Side-chain replacements in a minibinder against a Sulfolobaceae carbonic anhydrase

The starting design was an 87-residue helical minibinder, modelled against a carbonic anhydrase from Sulfolobaceae. All structures and changes in binding described here came from computation, and none from experiment.

Target sequence: MFNRYFLNKRLNLLMSIFTVMRLVVSCMDRRLNSYIKKKYQDAIVLRNAGANVNSLLMSLEKFNNKVDEVILLPHTDCGAMKVVYSSLKEGKKITSLVEEKLVSQFSSKKFSSLSELERLNMEIQEENLKRIFGDKVRAELVDVNKIEIPPSNDPYMVYVTVPSQLVRLSSNIYHISAEDKEIWDSLDIAVYAMNITKIISQNDKLAEKIRNMYPSVTVSTASF

Starting design: MSRYEAEQLMVQAYLMAIDLIDVLVQADREGDYDKASIKRRFQAVAADYPDVSYDIDDILSADSMRGMVDRIVAQAAELKNKFARAA

This is the structural model for those sequences.
């Protein structure tokens, strides 16, 4: 009934109608916002603490066989890798289950500097992405000292969305972009490790869930 | 509707179209040509995409499984144009 030629022709037609689809997997770090928008404007973005693939498996599975290219964007001066480095190399005590889960991914790995750890993280996450998307994956370590970061005097805050094309975000806004069930680890880091007190949610339903989880945080709804 | 909301809905329409076609591919592999069974599988897909509406009965009205694929593609194109106009 269905042969490879018929299906490929129809799938190619769908891709033509909707334009080629790219997926970006990156850290939530505010400094990447302008870079992603400039270079990967039409990509769907998934963003979390440390560009951690194992924390995005439900989000990623929805795009299996539905995208042409997957771009992994970890970065230098990475807050998530600083937590790992401090724990494993500087003896800093982990105080949250979320940080423990992050650190445990590196406990058997060899590295002697934050720079080495950041490259190791890129290799680990790239390998994990390739298990899902194969040869469609490429990785780019973004050096935050070599990209344009527009200045901002505004207080830091977090914007939380489901997987979407990147909206224009000012450089004070951390972006968590994932399926509903996969936003919480990154939110815990933002609230408790980064002391973020303001969160913007994509919609009222998600805002209410976040407000219930973090009652001391100001949560508002906006559509960019 | 904002431009970004429209673009998000276009992405969902694309992803849903692929999933609906996959229902038909899997049904054919299983030898399951019962339209009521296929309808239930389509409805399961629709539950994952609550903001996008395909006309499932129109798809099922096709004379063949290949015809159903062609109707899915046609509806996807119409949805894309609808969301582009709303932005």
């Amino acid at each position: 009934m269905f042969n490879r030629y018929f299906l490929n022709k129809r799938l190619n037609l769908l891709m033509s109608i909707f334009t080629v689809m790219r997926l970006v997997v990156s850290c939530m770090d505010r400094r990447l916002n302008s870079y992603i928008k400039k270079k990967y404007q039409d990509a769907i973005v998934l963003r979390n603490a440390g560009a951690n693939v194992n924390s995005l498996l439900m989000s990623l599975e929805k795009f299996n066989n539905k995208v042409d290219e997957v771009i992994l964007l970890p970065h230098t001066d990475c807050g998530a890798m600083k937590v790992v480095y401090s724990s494993l190399k500087e003896g800093k005590k982990i105080t949250s289950l979320v940080e423990e889960k992050l650190v445990s991914q590196f406990s058997s790995k060899k590295f002697s500097s934050l720079s080495e750890l950041e490259r190791l993280n890129m290799e680990i996450q790239e390998e994990n992405l390739k298990r899902i998307f194969g040869d469609k994956v490429r990785a780019e370590l973004v050096d935050v000292n070599k990209i344009e970061i527009p200045p901002s005097n505004d207080p830091y805050m977090v914007y939380v969305t489901v997987p979407s094309q990147l909206v224009r975000l000012s450089s004070n806004i951390y972006h968590i972009s994932a399926e509903d069930k996969e936003i919480w680890d990154s939110l815990d880091i933002a609230v408790y490790a980064m002391n973020i007190t303001k969160i913007i949610s994509q919609n009222d339903k998600l805002a209410e869930k976040i407000r219930n989880m973090y009652p001391s945080v100001t949560v508002s709804t906006a559509s960019f | 509707m904002s431009r970004y909301e429209a673009e998000q809905l276009m992405v969902q329409a694309y992803l849903m179209a692929i999933d609906l076609i996959d229902v038909l591919v899997q049904a054919d592999r299983e030898g399951d040509y019962d339209k009521a069974s296929i309808k239930r599988r389509f409805q399961a897909v629709a539950a994952d995409y609550p903001d996008v509406s395909y006309d499932i009965d129109d798809i099922l009205s096709a004379d063949s499984m290949r015809g159903m694929v062609d109707r899915i593609v046609a509806q996807a194109a119409e949805l894309k144009n609808k969301f582009a106009r709303a932005a």

The binder met the target with helices 1 and 4, which lay along a largely hydrophobic stretch running from the target's M1 to M21. On helix 1, Y14 nestled among target L14, M15, F18 and M21 and hydrogen-bonded to the backbone of target K66, whose side chain formed a salt bridge with binder D19. The start of this helix made hydrogen bonds to target Q202 and S223, while its far end covered target F2. Helix 4 ran from target F2 to F18, with a salt bridge between binder D70 and target R10. Each mutant was built on the running best, initially this design, and compared with it.

Mutant 1. The replacement Y14T was expected to hurt binding. Threonine is too short to span the hydrophobic patch that the tyrosine covered on the target, and its hydroxyl probably could not reach the backbone of target K66. The mutant could not be placed reliably on the target and was dropped.

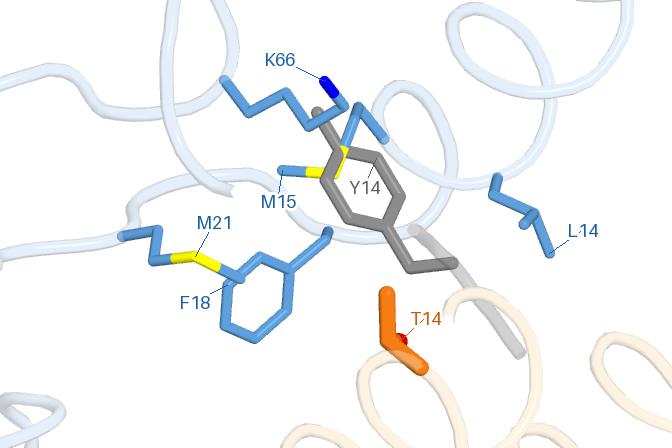
Y14T beside target L14, M15, F18, M21 and K66, with the old side chain gray, the new one orange and target residues blue. In every panel, a dashed line is a polar contact in that particular model; the text follows the consensus of the predictions, so the two can differ.

Mutant 2. With V73L, computed binding stayed about level. On helix 4, valine had touched target L13 and L14, whereas leucine touched L14 and R10. Trading one neighbor for another apparently offered no advantage, and valine stayed.

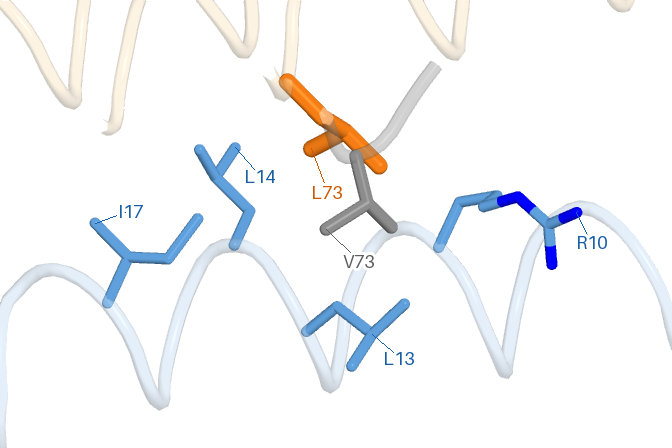
V73L with target R10, L13, L14 and I17.

Mutant 3. L15Y, L24E and Y33R together brought a large predicted loss. On helix 1, L15 had rested against target F63 and K66, and L24 against target F2, while the binder's loop residue Y33 had no lasting contact. Tyrosine may have crowded the first site, or glutamate may have put a charge against a phenyl ring. With the pose uncertain and the replacements combined, neither idea could be confirmed, and the set was discarded.

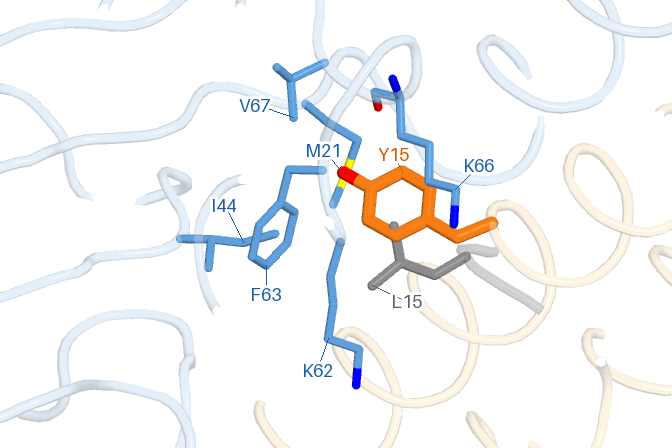
L15Y laid onto the earlier design's pose, near target M21, I44, K62, F63, K66 and V67.

Mutant 4. Computed binding fell steeply with K80E. This helix 4 lysine had lain against target I17 and F18, presumably using the hydrocarbon part of its long side chain. Glutamate is shorter and oppositely charged, and may have brought its carboxylate too near those nonpolar residues. No dependable pose emerged, and lysine was retained.

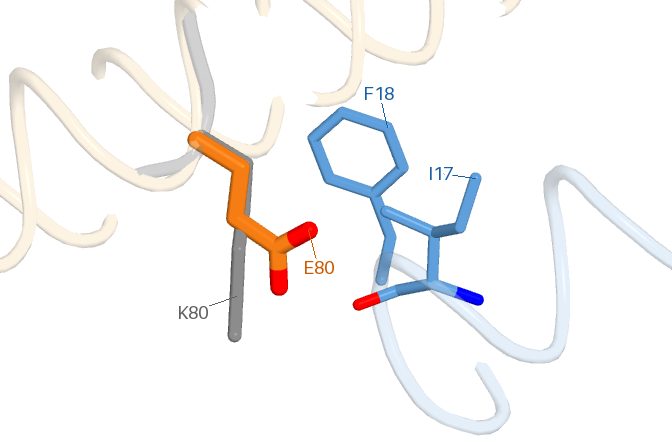
K80E laid onto the earlier design's pose, beside target I17 and F18.

Mutant 5. D70S gave a predicted loss. Serine has no charge with which to maintain the helix 4 salt bridge to target R10, which was the likely cause, although the mutant's placement was uncertain. The starting design remained the running best.

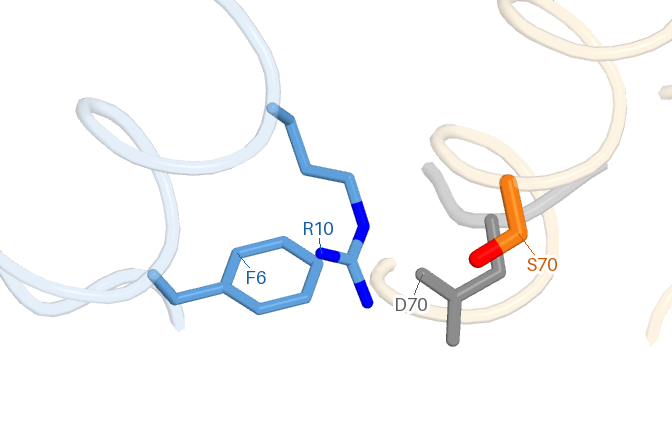
D70S with target F6 and R10.

Mutant 6. Combining I18M, V73I and A77E left predicted binding roughly unchanged. On helix 1, I18 had touched only target K66, and methionine also reached target L11 and L14. On helix 4, I73 exchanged target L14 for R10, and E77 stayed against target I17. Binder I21 picked up target L11, while binder V11 and Y14 left target M21. The individual effects could have been small or could have cancelled, and the set was not kept.

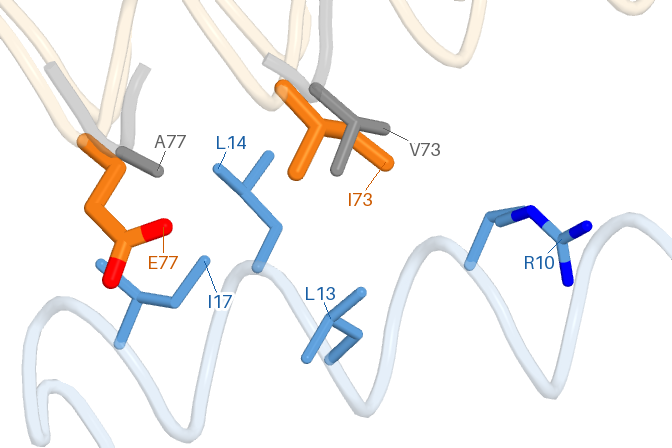
V73I and A77E with target R10, L13, L14 and I17.

Mutant 7. I18H produced a large predicted gain. Histidine kept the contact with target K66 and added target L11. Binder I21 also reached L11, binder Y14 gained target V20, and both V11 and Y14 again left target M21. A flat, partly polar ring may have suited a spot between a leucine and a lysine. Methionine had come with similar shifts, however, so the contacts did not fully explain the size of the gain. This mutant became the running best.

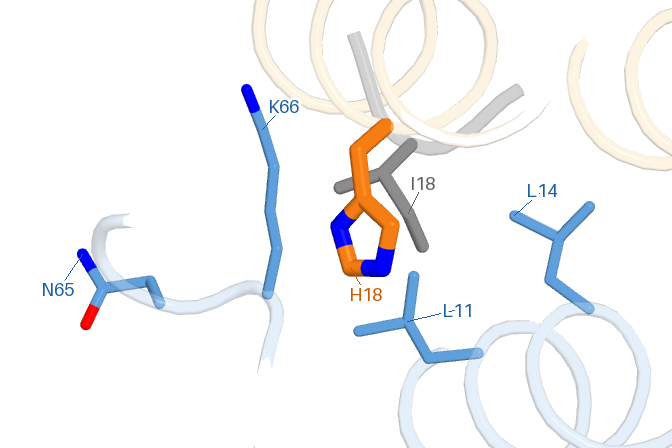
I18H with target L11, L14, N65 and K66.

Mutant 8. A77E, now on its own, was expected to help. Glutamate touched target I17 just as alanine had, so its own contacts offered little explanation. Far away on helix 1, Y4 gained target T161, E5 formed a hydrogen bond to target S223, and Q8 left target S164. The replacement was carried forward, and its earlier appearance in mutant 6 showed that a neutral combination can contain a change that is useful in another setting.

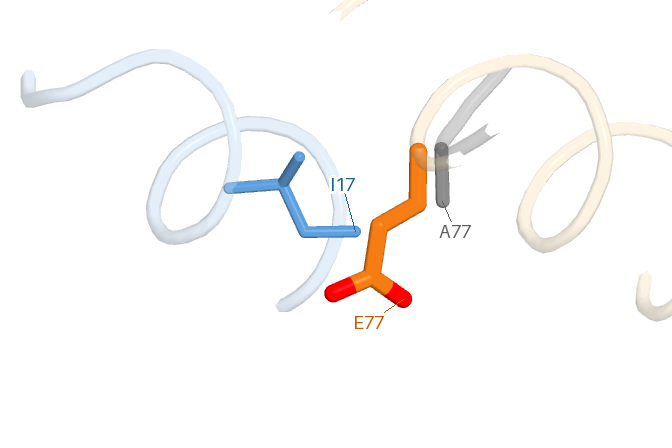
A77E beside target I17.

Mutant 9. Computed binding went up with Y4Q, D28E and Y33L. At the start of helix 1, tyrosine had leaned on target T161 and V167, and glutamine kept V167 while hydrogen-bonding to target S164. At the other end, aspartate had bonded to the backbone of target F2, and the longer glutamate reached the backbone of M1 as well. Position 33 stayed clear of the target. Binder Q8 regained target S164, and H18 lost a contact with target L14. The new hydrogen bonds were a plausible cause, though no single replacement could be credited. All three entered the running best.

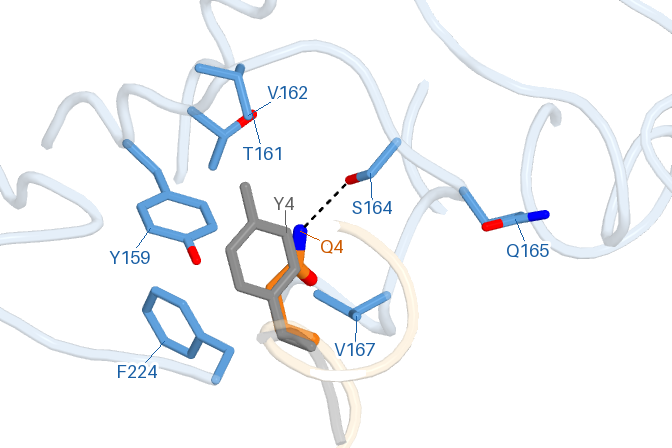
Y4Q among target Y159, T161, V162, S164, Q165, V167 and F224.

Mutant 10. Y14V, L15V and E28L were expected to hurt badly. The valines shortened side chains that had covered the target's L14, M15, F18, V20 and K66 patch and its K62 and F63, respectively. The hydrogen bonds from binder Y14 and E28 to the target backbone were also impossible for the new side chains. Any of this could have contributed. The mutant had no trustworthy pose and was set aside.

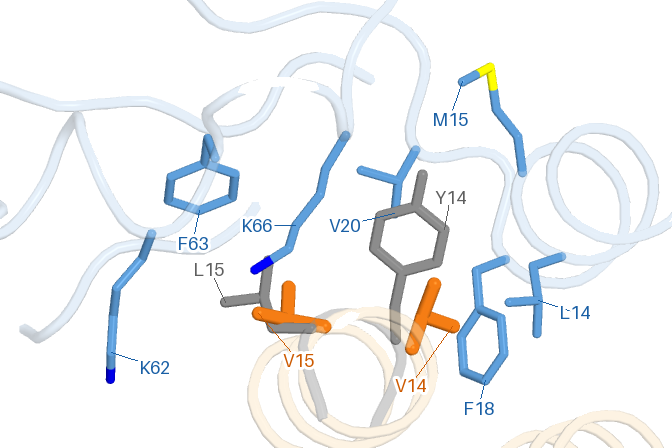
Y14V and L15V laid onto the earlier design's pose, with target L14, M15, F18, V20, K62, F63 and K66.

Mutant 11. A large predicted loss followed E7K, Y14F and R66Y. Binder E7 had only grazed target Q165, while R66 on helix 4 had lain against target F2 and F6. Phenylalanine preserved the ring at position 14 but lacked the hydroxyl for bonding to the backbone of target K66. That may have mattered, but the pose was unresolved and the other replacements could equally have been responsible. None was kept.

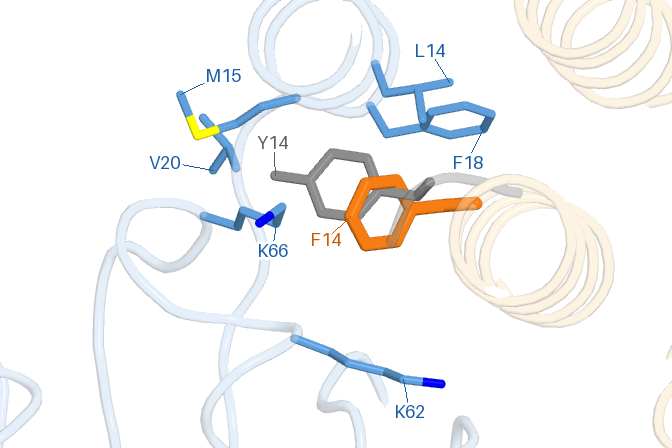
Y14F with target L14, M15, F18, V20, K62 and K66.

Mutant 12. Y14K sent computed binding sharply down. Lysine still reached target M15 and F18 and added M21, but it lost L14, V20 and K66, including the backbone hydrogen bond. Contacts shifted along helix 1 too, with Q4 losing its bond to target S164 and Q8 moving from target V162 and S164 to Q165. A flexible, charged chain seemed a poor substitute for a broad ring in this hydrophobic site, so tyrosine stayed.

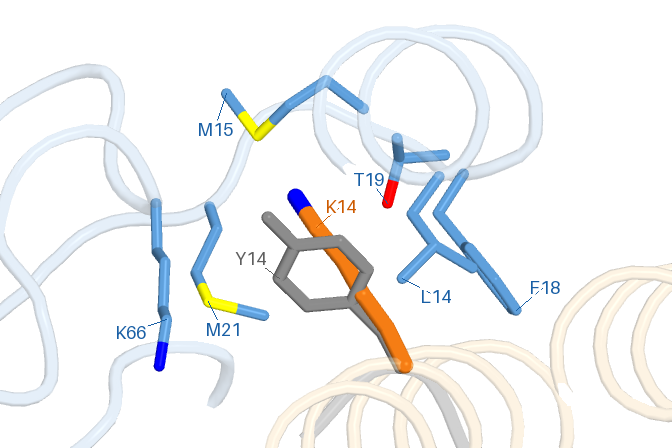
Y14K with the old binder laid onto the new pose, near target L14, M15, F18, T19, M21 and K66.

Mutant 13. D51K lowered computed binding. Neither residue made a persistent target contact from this binder loop. Binder H18 moved from target L11 to L14, and K80 lost target I17. The charge reversal may have acted indirectly, but the contacts gave no clear reason, and the replacement was rejected.

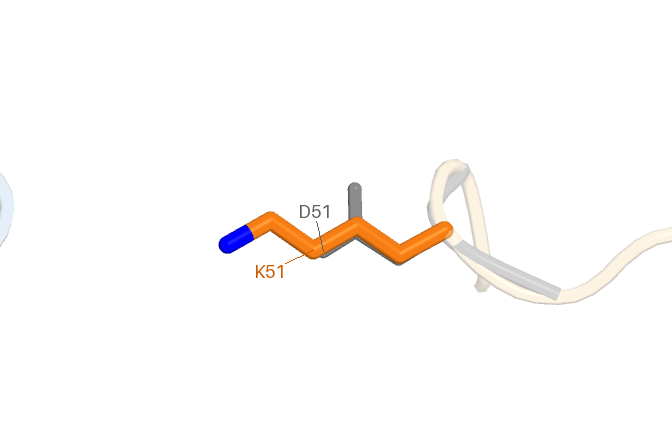
D51K with the old binder laid onto the new pose, and no target residue near enough to be drawn.

Mutant 14. V73I made no appreciable difference to predicted binding. Isoleucine kept target L13 and traded L14 for R10. Binder E7 gained target Q165 and H18 gained target L14, while K80 lost target I17. As with leucine, the site seemed to tolerate a slightly larger aliphatic residue without rewarding it, and the running best stood.

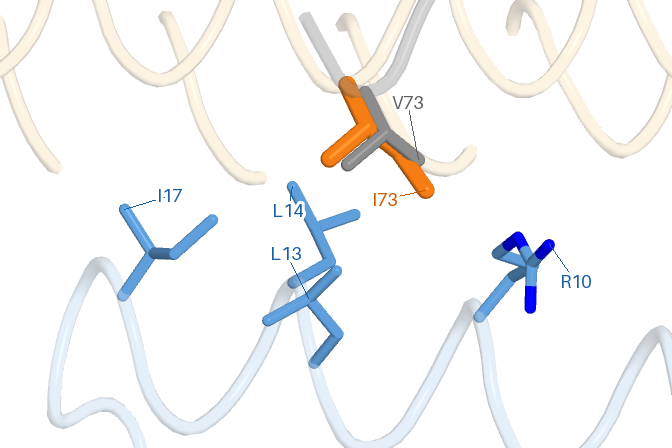
V73I with target R10, L13, L14 and I17.

Mutant 15. For H18F, R66E and K80M, the predicted loss was large. Phenylalanine retained target L11 and K66 and added L14 and M15. Binder E66 still touched target F2 and F6, and M80 held target I17 but not F18. Nearby, binder Y14 lost target V20 and A13 lost target F18. The culprit was not isolated, but broader hydrophobic contact at position 18 did not ensure a better design. The set was dropped.

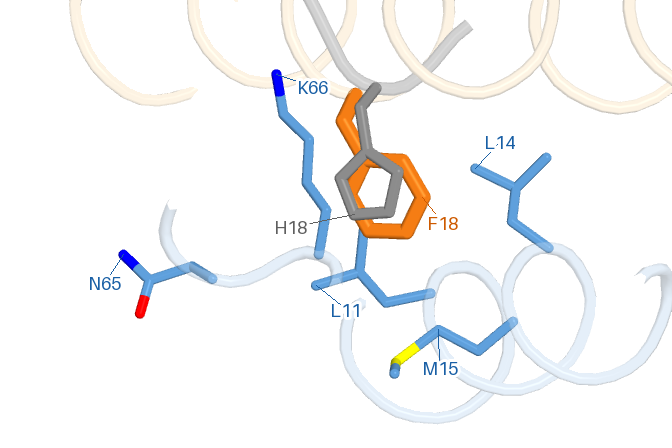
H18F with target L11, L14, M15, N65 and K66.

Mutant 16. Computed binding held about steady with E5G. Glycine gave up the contact with target S223, and binder Q8 lost both its contact with target S164 and its hydrogen bond to target Q202. These interactions near the start of helix 1 therefore appeared dispensable, but with nothing gained, glutamate remained.

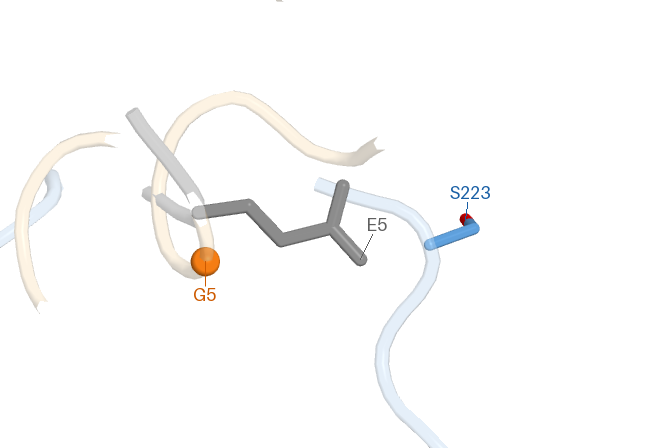
E5G beside target S223.

Mutant 17. E7R, E28Q and M65L drove computed binding far down. Arginine settled against target Q165, which glutamate had only brushed, and L65 on helix 4 touched target F2 as methionine had. Q28 kept the hydrogen bond to the backbone of target F2 but lost the one to M1. Binder Q4 and Q8 also lost their bonds to target S164 and Q202. Weaker polar attachment at both ends of helix 1 was a possible cause, though the replacements could not be separated. They were not adopted.

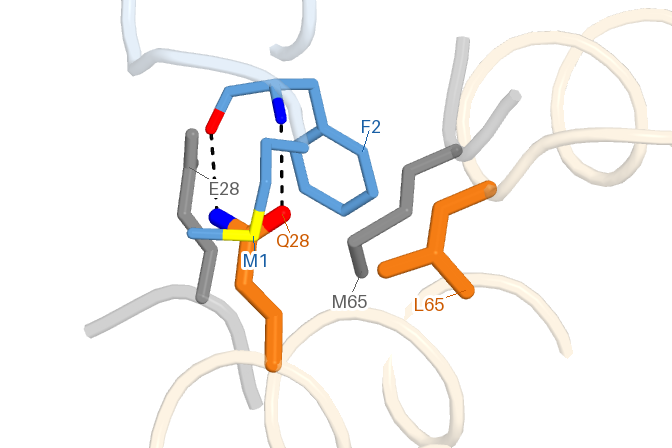
E28Q and M65L with target M1 and F2.

The best design overall was mutant 9, which carried Y4Q, I18H, D28E, Y33L and A77E. Its predicted binding was far better than that of the starting design, and its interface was modelled with confidence.

Final design: MSRQEAEQLMVQAYLMAHDLIDVLVQAEREGDLDKASIKRRFQAVAADYPDVSYDIDDILSADSMRGMVDRIVAQAEELKNKFARAA

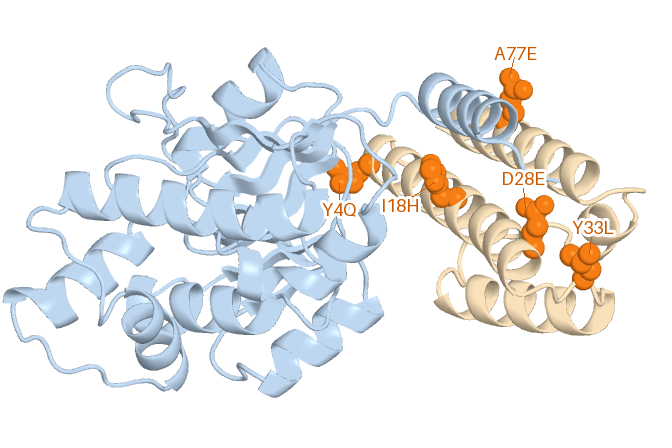
The whole final complex, with the target pale blue, the binder pale orange and side chains that differ from the start as orange spheres.

Against this target, the predictions favored a nonpolar face on helices 1 and 4, secured by well-placed polar groups. The clearest preferences were for tyrosine at binder position 14, covering the patch around target M15 and F18 and bonding to the K66 backbone, and histidine at 18, between target L11 and K66. Helix 4 did best with aspartate at 70 opposite target R10, glutamate at 77, and a long lysine at 80 against target I17 and F18. Glutamine at 4 and glutamate at 28, bonding to target S164 and the M1 and F2 backbone, were supported only as a group with L33. Binder L15, L24, M65 and R66 lay against target aromatic rings but were never varied alone. Position 73 accepted valine, leucine or isoleucine, and position 5 needed no side chain. The predictions argued against a small or charged residue at 14, removing the charge at 70, and reversing it at 80 or even at 51, away from the interface.